Editing a minibinder against the acetyltransferase WcaF

The starting design is a 92-residue minibinder with five helices, modeled around a largely hydrophobic helical stretch of WcaF, a colanic acid biosynthesis acetyltransferase from Bacteroidaceae. All structures and binding effects described here are computed, and none has been tested in the laboratory.

Target sequence: MKVDLKQGAKIHYHSKGMMVKRILWMIVKITLFRFSFRTWFGYRCFLLRLFGAKIGKGVRIYSNTDIVFPWNLEIGDHTIIAGDTLIYTWGYIKIGSDVNISHKVQICAASHDYTDPLFRVIFNPVVIEDQVWICTQAFVGPGVVVKEGALLGACCVLMKDAEAWTIYAGNPARKVNERILVKKSKI

Starting design: MIKKILKEIVKEMKKFMKKGLIKELEKELDFIDMDEEELKEILEEMKELFANTDPDDEESVKKTFEKVMKGDISENPAKFKFFSKILKALED

Computed backbone of the complex, before any changes:
Amino acid sequence: MKVDLKQGAKIHYHSKGMMVKRILWMIVKITLFRFSFRTWFGYRCFLLRLFGAKIGKGVRIYSNTDIVFPWNLEIGDHTIIAGDTLIYTWGYIKIGSDVNISHKVQICAASHDYTDPLFRVIFNPVVIEDQVWICTQAFVGPGVVVKEGALLGACCVLMKDAEAWTIYAGNPARKVNERILVKKSKI
Amino acid sequence: MIKKILKEIVKEMKKFMKKGLIKELEKELDFIDMDEEELKEILEEMKELFANTDPDDEESVKKTFEKVMKGDISENPAKFKFFSKILKALED
Repeated sequence: MKVDLKQGAKIHYHSKGMMVKRILWMIVKITLFRFSFRTWFGYRCFLLRLFGAKIGKGVRIYSNTDIVFPWNLEIGDHTIIAGDTLIYTWGYIKIGSDVNISHKVQICAASHDYTDPLFRVIFNPVVIEDQVWICTQAFVGPGVVVKEGALLGACCVLMKDAEAWTIYAGNPARKVNERILVKKSKI
Repeated sequence: MIKKILKEIVKEMKKFMKKGLIKELEKELDFIDMDEEELKEILEEMKELFANTDPDDEESVKKTFEKVMKGDISENPAKFKFFSKILKALED
């Protein structure tokens, strides 16, 4: 028995009507969204809301962010999603308020069944709670909850839940410290 | 505004369908559940839908998006609620 990716591609996870909506979004994403001016954060958020995303106030999403299905996305107030990021919303992704998602981060709410010759998709939602900071090139795997205030270090690979106000690093990700905010002068 | 953005979406769709850019879409899209023949069938249906849509006629644009978004109802009725609010904004 061998893997058959051609036959696997014929398995449908969405109705034909949903596939039309997916194609419509993809065209909008590679045109209007991608070529919007850098500072047009409100415009990009409006496009995402038009396609079903729940997006709070003051959200900043870069034009080269790859949001696969906006109708499976929720983002709280003031959150920033930097460029070259992948928001893989085959499963639902909920991102809280005051979250910082740095460049080239990947958040994946789906994977494939590695025992399946048809390579079927497995959908597992991801939750990023308030105050989280996900550093450059970090990966968040399917089904993971990143609890409030957690910090995922650069290139971190997180495949299990992260504790609140805790710093994780490495692959696989491991707790390396507590995250403690300190009031500092802004002179 | 909503009306201007929907008009621009229709214009981009008509441009893509007129050029027959199936291979360009294949390069840019992640179609893990759709083979090339299925993609072509869907694009042909979209081509007919948008060919009959006048981007300068707000009612024509509204009807096209109603048809596209109604295909989503049977799978997730809650998502249709968001779309219905957008359509109501067009009536004003």

The binder's first helix lies along target Leu24, Ile27, Val28, Leu32 and Phe46, while its third covers target Met19, Val20 and Ile23. A loop preceding the third helix reaches target Ala9, Tyr13, Arg22 and Trp90. Each design below edits the binder and is compared with the parent, the best design up to that point.

E12D+D33H ranks lower. In the parent, Glu12 rests against target Leu32, and the loop residue Asp33 pairs with target Arg22. Aspartate shortens the first side chain and histidine removes the second one's negative charge. Either could matter, but the variant has no reliable pose to inspect.

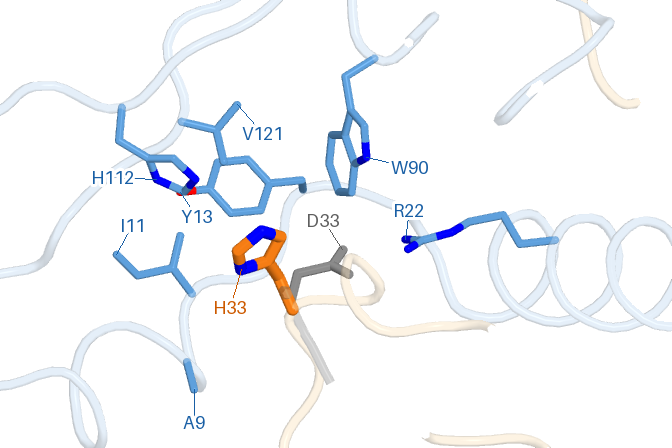
D33H near target Tyr13, Arg22 and Trp90, with the old side chain gray, the new one orange and target residues blue. Only one of the repeated predictions is pictured each time, with dashes for its possible hydrogen bonds; the discussion ignores those that don't recur across predictions.

M17R+E28L also ranks lower. Met17 in the first helix only grazes target Ile27, and Glu28 in the second lies against target Ile30. Arginine may be unwelcome beside that nonpolar surface, though the new placement is too uncertain to tell.

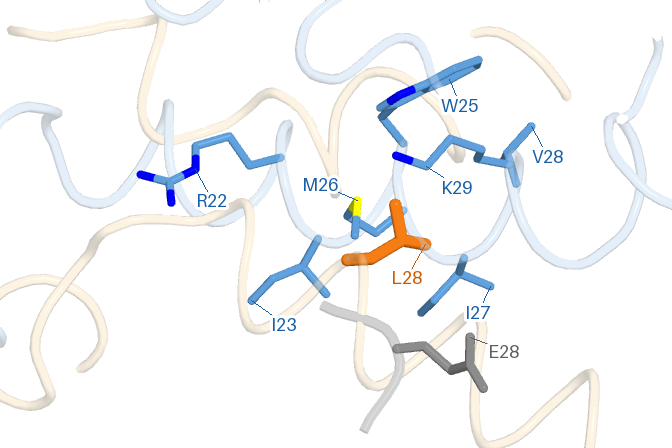
E28L near target Met26 and Ile27, with the variant laid onto the parent's pose.

Predicted affinity is lower for I9F+D72N+E75D, again without a dependable pose. Phenylalanine may crowd the space Ile9 fills against target Val28 and Leu32. In a later binder loop, asparagine cannot keep Asp72's salt bridge to target Lys21, and a shorter acid may miss Glu75's hydrogen bonds to target Ser15.

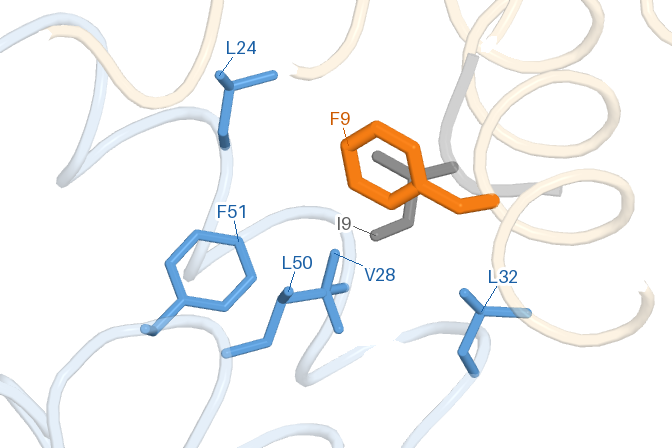
I9F among target Leu24, Val28 and Leu32.

I2L+I5V+E8M ranks higher and becomes the parent. In the first helix, Leu2 and Val5 both keep contact with target Phe46, although the smaller valine gives up target Tyr43. Met8 settles against target Leu32, which glutamate hardly reached, plausibly extending the hydrophobic face. Binder Asp30 also gains a hydrogen bond to target Trp90, so the benefit may have several sources.

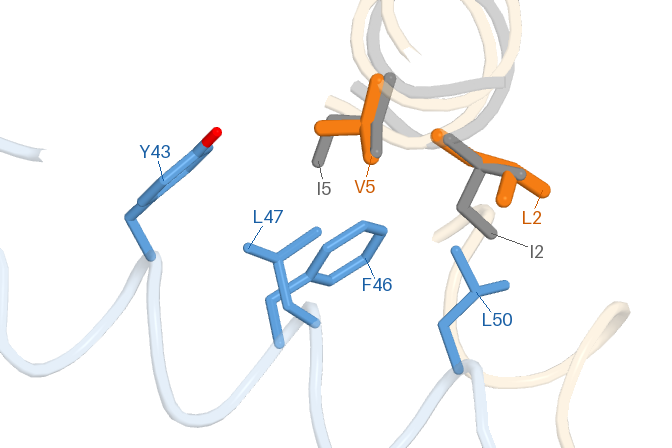
I2L and I5V near target Tyr43 and Phe46.

M1E+F16Y+V68D ranks far lower, and no convincing complex emerges. In the parent, Met1 touches target Phe46, Phe16 covers target Ile27, Ile30 and Thr31, and Val68 in the fourth helix meets target Val20, Lys21 and Leu24. Burying new acids and a hydroxyl at these mostly nonpolar sites would probably be costly.

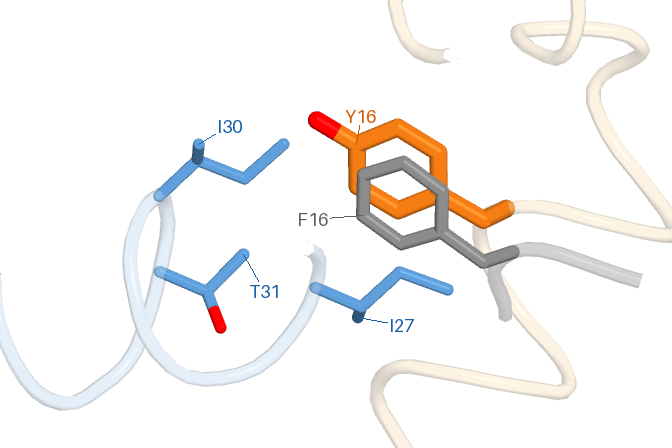
F16Y beside target Ile27, Ile30 and Thr31.

With D33I+M69F, predicted affinity is lower. Ile33 keeps target Tyr13 and Trp90 and adds Val121, but cannot form the salt bridge to Arg22. Phe69 in the fourth helix retains target Lys21 while losing Phe51. As with D33H, the missing charge is a suspect, although neither design isolates it.

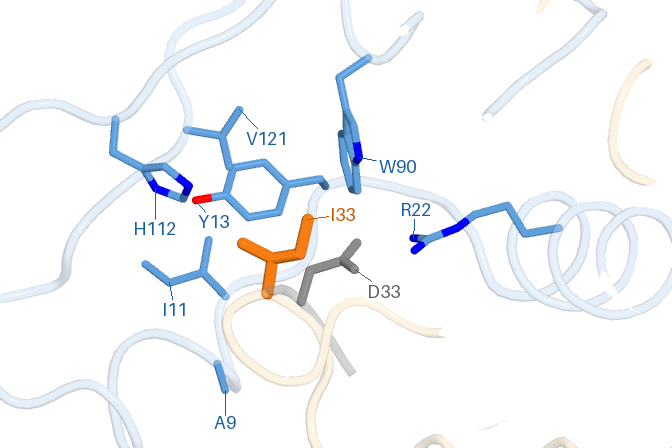
D33I among target Tyr13, Arg22, Trp90 and Val121.

E28R+D30M ranks about level, so the parent stays. Arg28 only brushes target Met26, whereas glutamate lay against both Met26 and Ile30. In the loop, Met30 loses the aspartate's hydrogen bonds to target Tyr88 and Trp90. These interactions appear dispensable, a reminder that a modeled hydrogen bond need not contribute much.

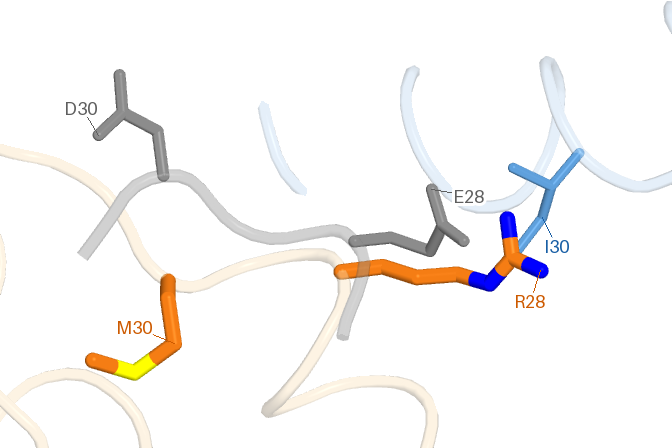
D30M and E28R with target Ile30, the parent laid onto the new pose.

E12L+F83M ranks higher and is carried forward. Leu12 keeps the glutamate's contacts with target Thr31 and Leu32 and also reaches Ile27. A nonpolar side chain probably suits this patch better than an acid, consistent with E12D earlier. Position 83 in the fifth helix has no persistent target contact before or after, though it could act through the binder's fold.

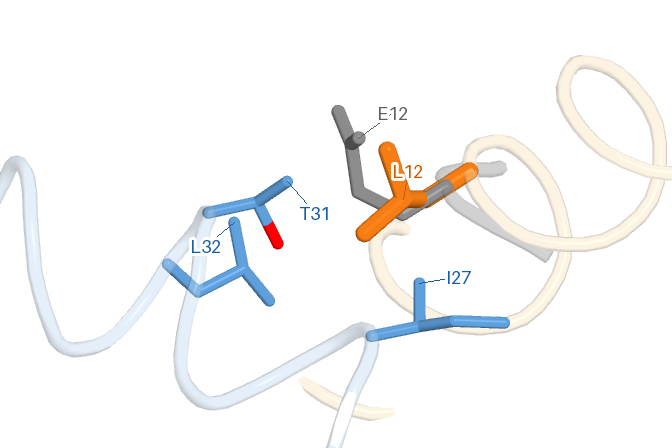
E12L against target Ile27, Thr31 and Leu32.

Predicted affinity is essentially unchanged for L29N+E45M+K79E, which is set aside. The loop's Asn29 loses leucine's packing on target Ile23 and Met26. Met45 in the third helix stays against target Lys16 without the salt bridge, and Glu79 in the fifth leaves target Tyr92 to graze Trp71 and Asn72. New contacts from binder Met83 to target Phe51 and binder Leu90 to target Phe46 may offset these losses.

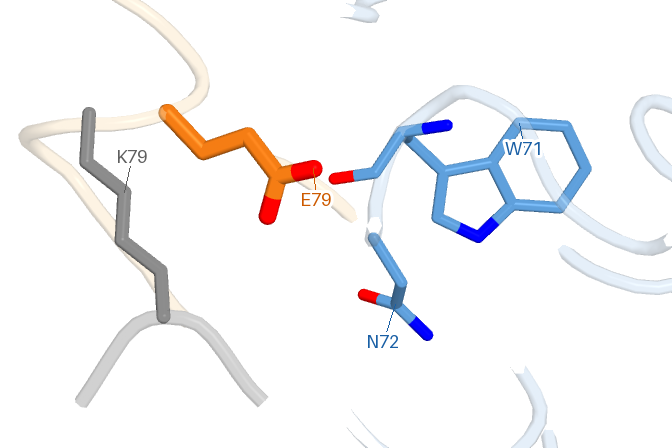
K79E near target Trp71 and Asn72, with the parent laid onto the new pose.

I9K+F31D+A78E ranks far lower and yields no trustworthy pose. Charges replace Ile9 against target Val28, the loop's Phe31 near target Ile23, and the fifth helix's Ala78 against target Gly91. Lysine looks especially ill suited to its hydrophobic surroundings. Together with I9F, this hints that position 9 prefers a moderately sized aliphatic residue.

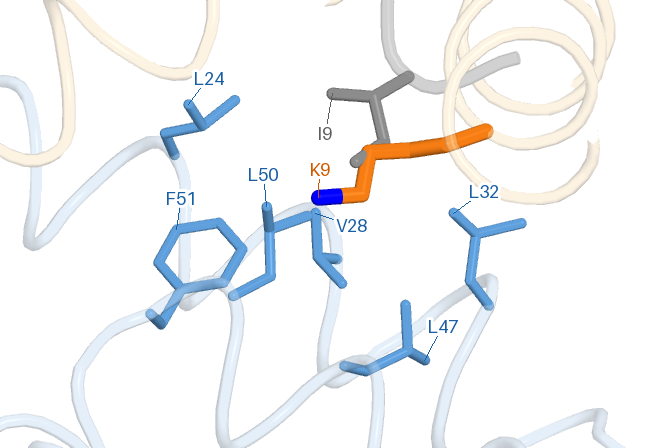
I9K among target Leu24, Val28, Leu32 and Phe51.

F31Y+M46Y ranks lower. Position 31 stays marginal, drifting from target Ile23 toward Ala9. In the third helix, Met46 spans target Val20, Ile23 and Leu24, but tyrosine retains only Val20. A rigid ring may follow this surface less well than a flexible methionine.

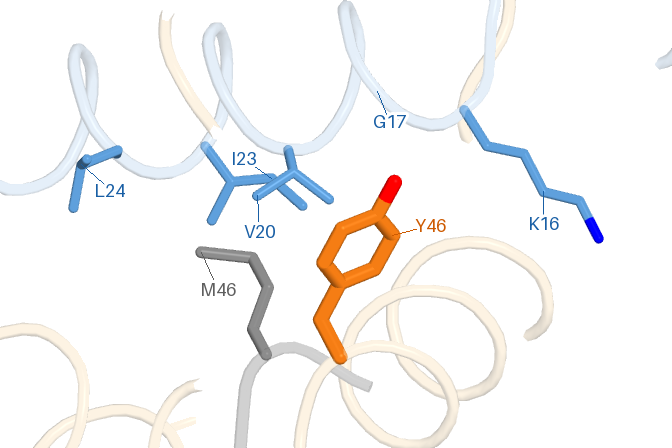
M46Y near target Val20, Ile23 and Leu24.

Predicted affinity is far lower for L2I+I32H+L39H. Ile2 still meets target Phe46. The loop's Ile32 lightly touches target Gly8, Ala9, His112 and Val121, of which histidine keeps only Ala9, and His39 in the third helix loses a faint contact with target Ile23. These small changes hardly explain the drop, though the histidines might disturb the binder's own packing.

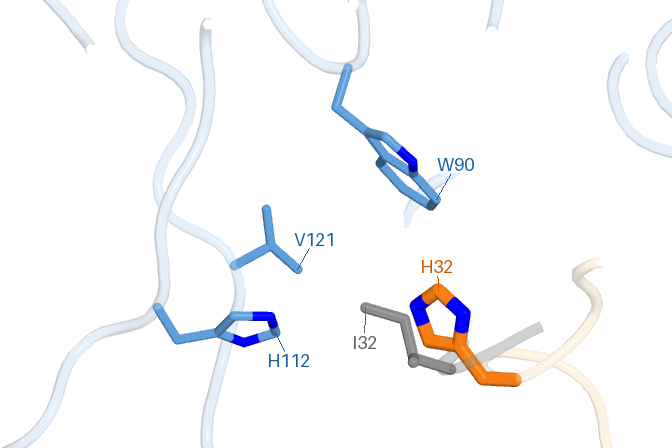
I32H near target Trp90, His112 and Val121.

M8Q+D33L ranks lower. Gln8 merely skims target Leu32, where methionine sat firmly. Leu33 loses target Tyr13, Trp90 and the Arg22 salt bridge, and neighboring binder Met34 loses its backbone hydrogen bond to target Ala9. The result fits a preference for nonpolar character at 8 and aspartate at 33, without separating the two.

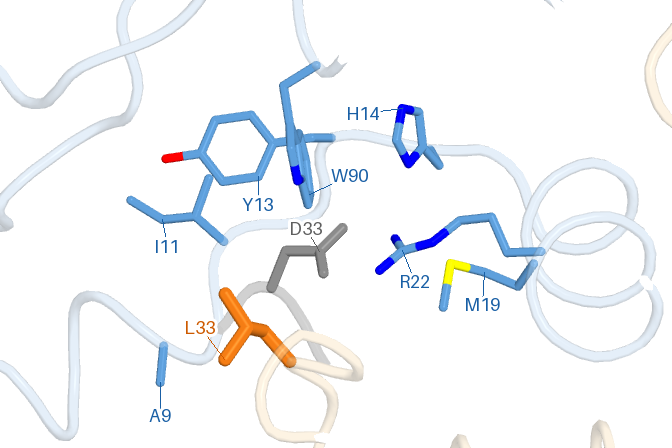
D33L near target Ala9, Tyr13, Arg22 and Trp90.

E45M+K70T+I73V ranks higher and becomes the parent. Met45 again lies along target Lys16 without a salt bridge, while positions 70 and 73, in and just after the fourth helix, remain off the interface. Binder Ile32 gains packing on target His112, and binder Val68 on target Leu24, suggesting a subtle reseating. E45M also appeared in a level design, so it seems tolerated but cannot take the credit.

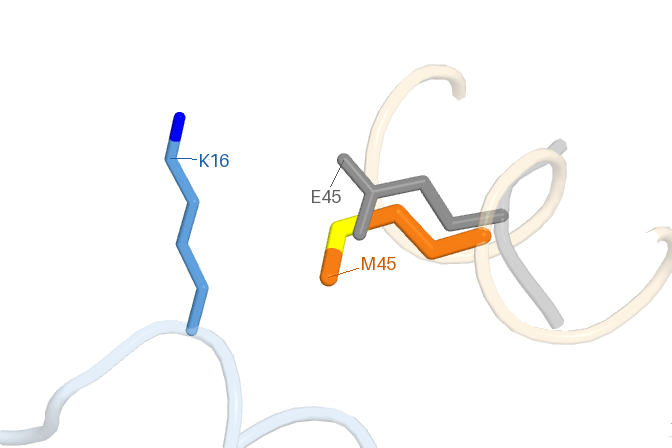
E45M beside target Lys16.

M34F+I42Q ranks far lower. The loop's Phe34 keeps target Met19 and adds Arg22. Gln42 in the third helix gains a hydrogen bond to the backbone of target Lys16, but loses isoleucine's contact with target Ile23, as does neighboring binder Leu43. The new bond probably cannot repay the lost hydrophobic packing, and the bulkier Phe34 may contribute too.

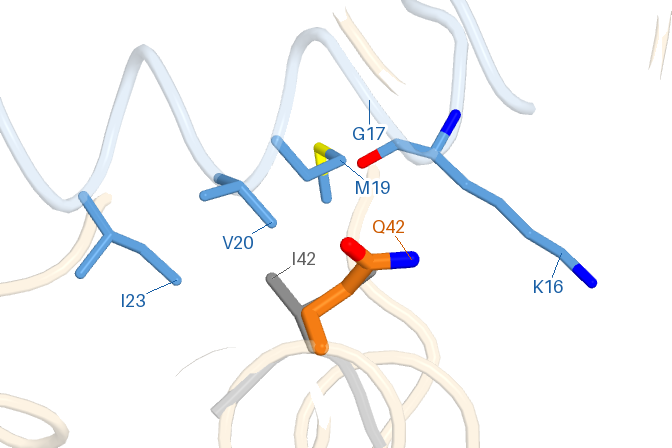
I42Q among target Lys16, Met19, Val20 and Ile23.

Predicted affinity is higher for M13T+E24K, and both edits are kept. Thr13 preserves methionine's contacts with target Leu24 and Ile27, while position 24 in the binder's second helix stays clear of the target. Binder Ile9 gains target Leu24 and binder Phe16 gains target Ile30, although binder Leu12 loses target Ile27 and Thr31. The smaller threonine may let the helix settle differently, but the contacts do not establish why the design improves.

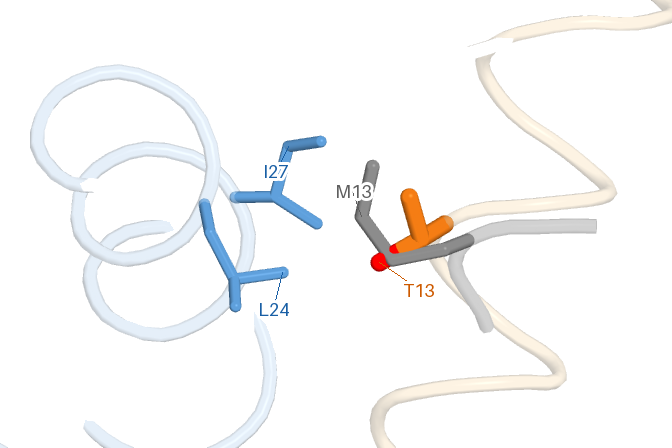
M13T against target Leu24 and Ile27.

This last design is the best overall, ranking far higher than the start with a confidently modeled interface. It carries I2L+I5V+E8M+E12L+M13T+E24K+E45M+K70T+I73V+F83M.

Final design: MLKKVLKMIVKLTKKFMKKGLIKKLEKELDFIDMDEEELKEILEMMKELFANTDPDDEESVKKTFEKVMTGDVSENPAKFKFMSKILKALED

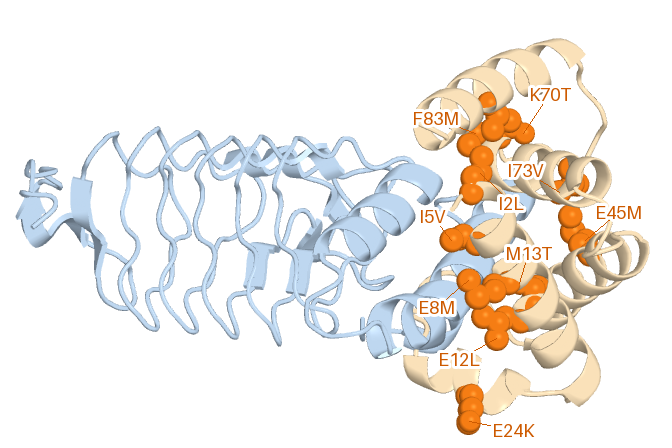
The final complex, with the target pale blue, the binder pale orange and side chains that differ from the start as orange spheres.

For this target, the predictions favor a continuous, mostly nonpolar face on the binder's first helix. Leu2 and Val5 cover target Phe46, Met8 and Leu12 cover target Leu32, and Ile9, the compact Thr13 and Phe16 follow the target from Leu24 to Thr31. Aliphatic or flexible hydrophobic side chains at binder positions 42, 46 and 68 complete the packing around target Val20, Ile23 and Leu24. The best-supported polar feature is binder Asp33 paired with target Arg22, whereas the acids at binder positions 30 and 45 appear replaceable.

Because edits came in groups, these preferences remain inferences. The predictions argue against charges on the hydrophobic face at binder positions 9 and 68, aromatic rings at 9 and 46, polar replacements at 32, 39 and 42, and removing the negative charge at 33.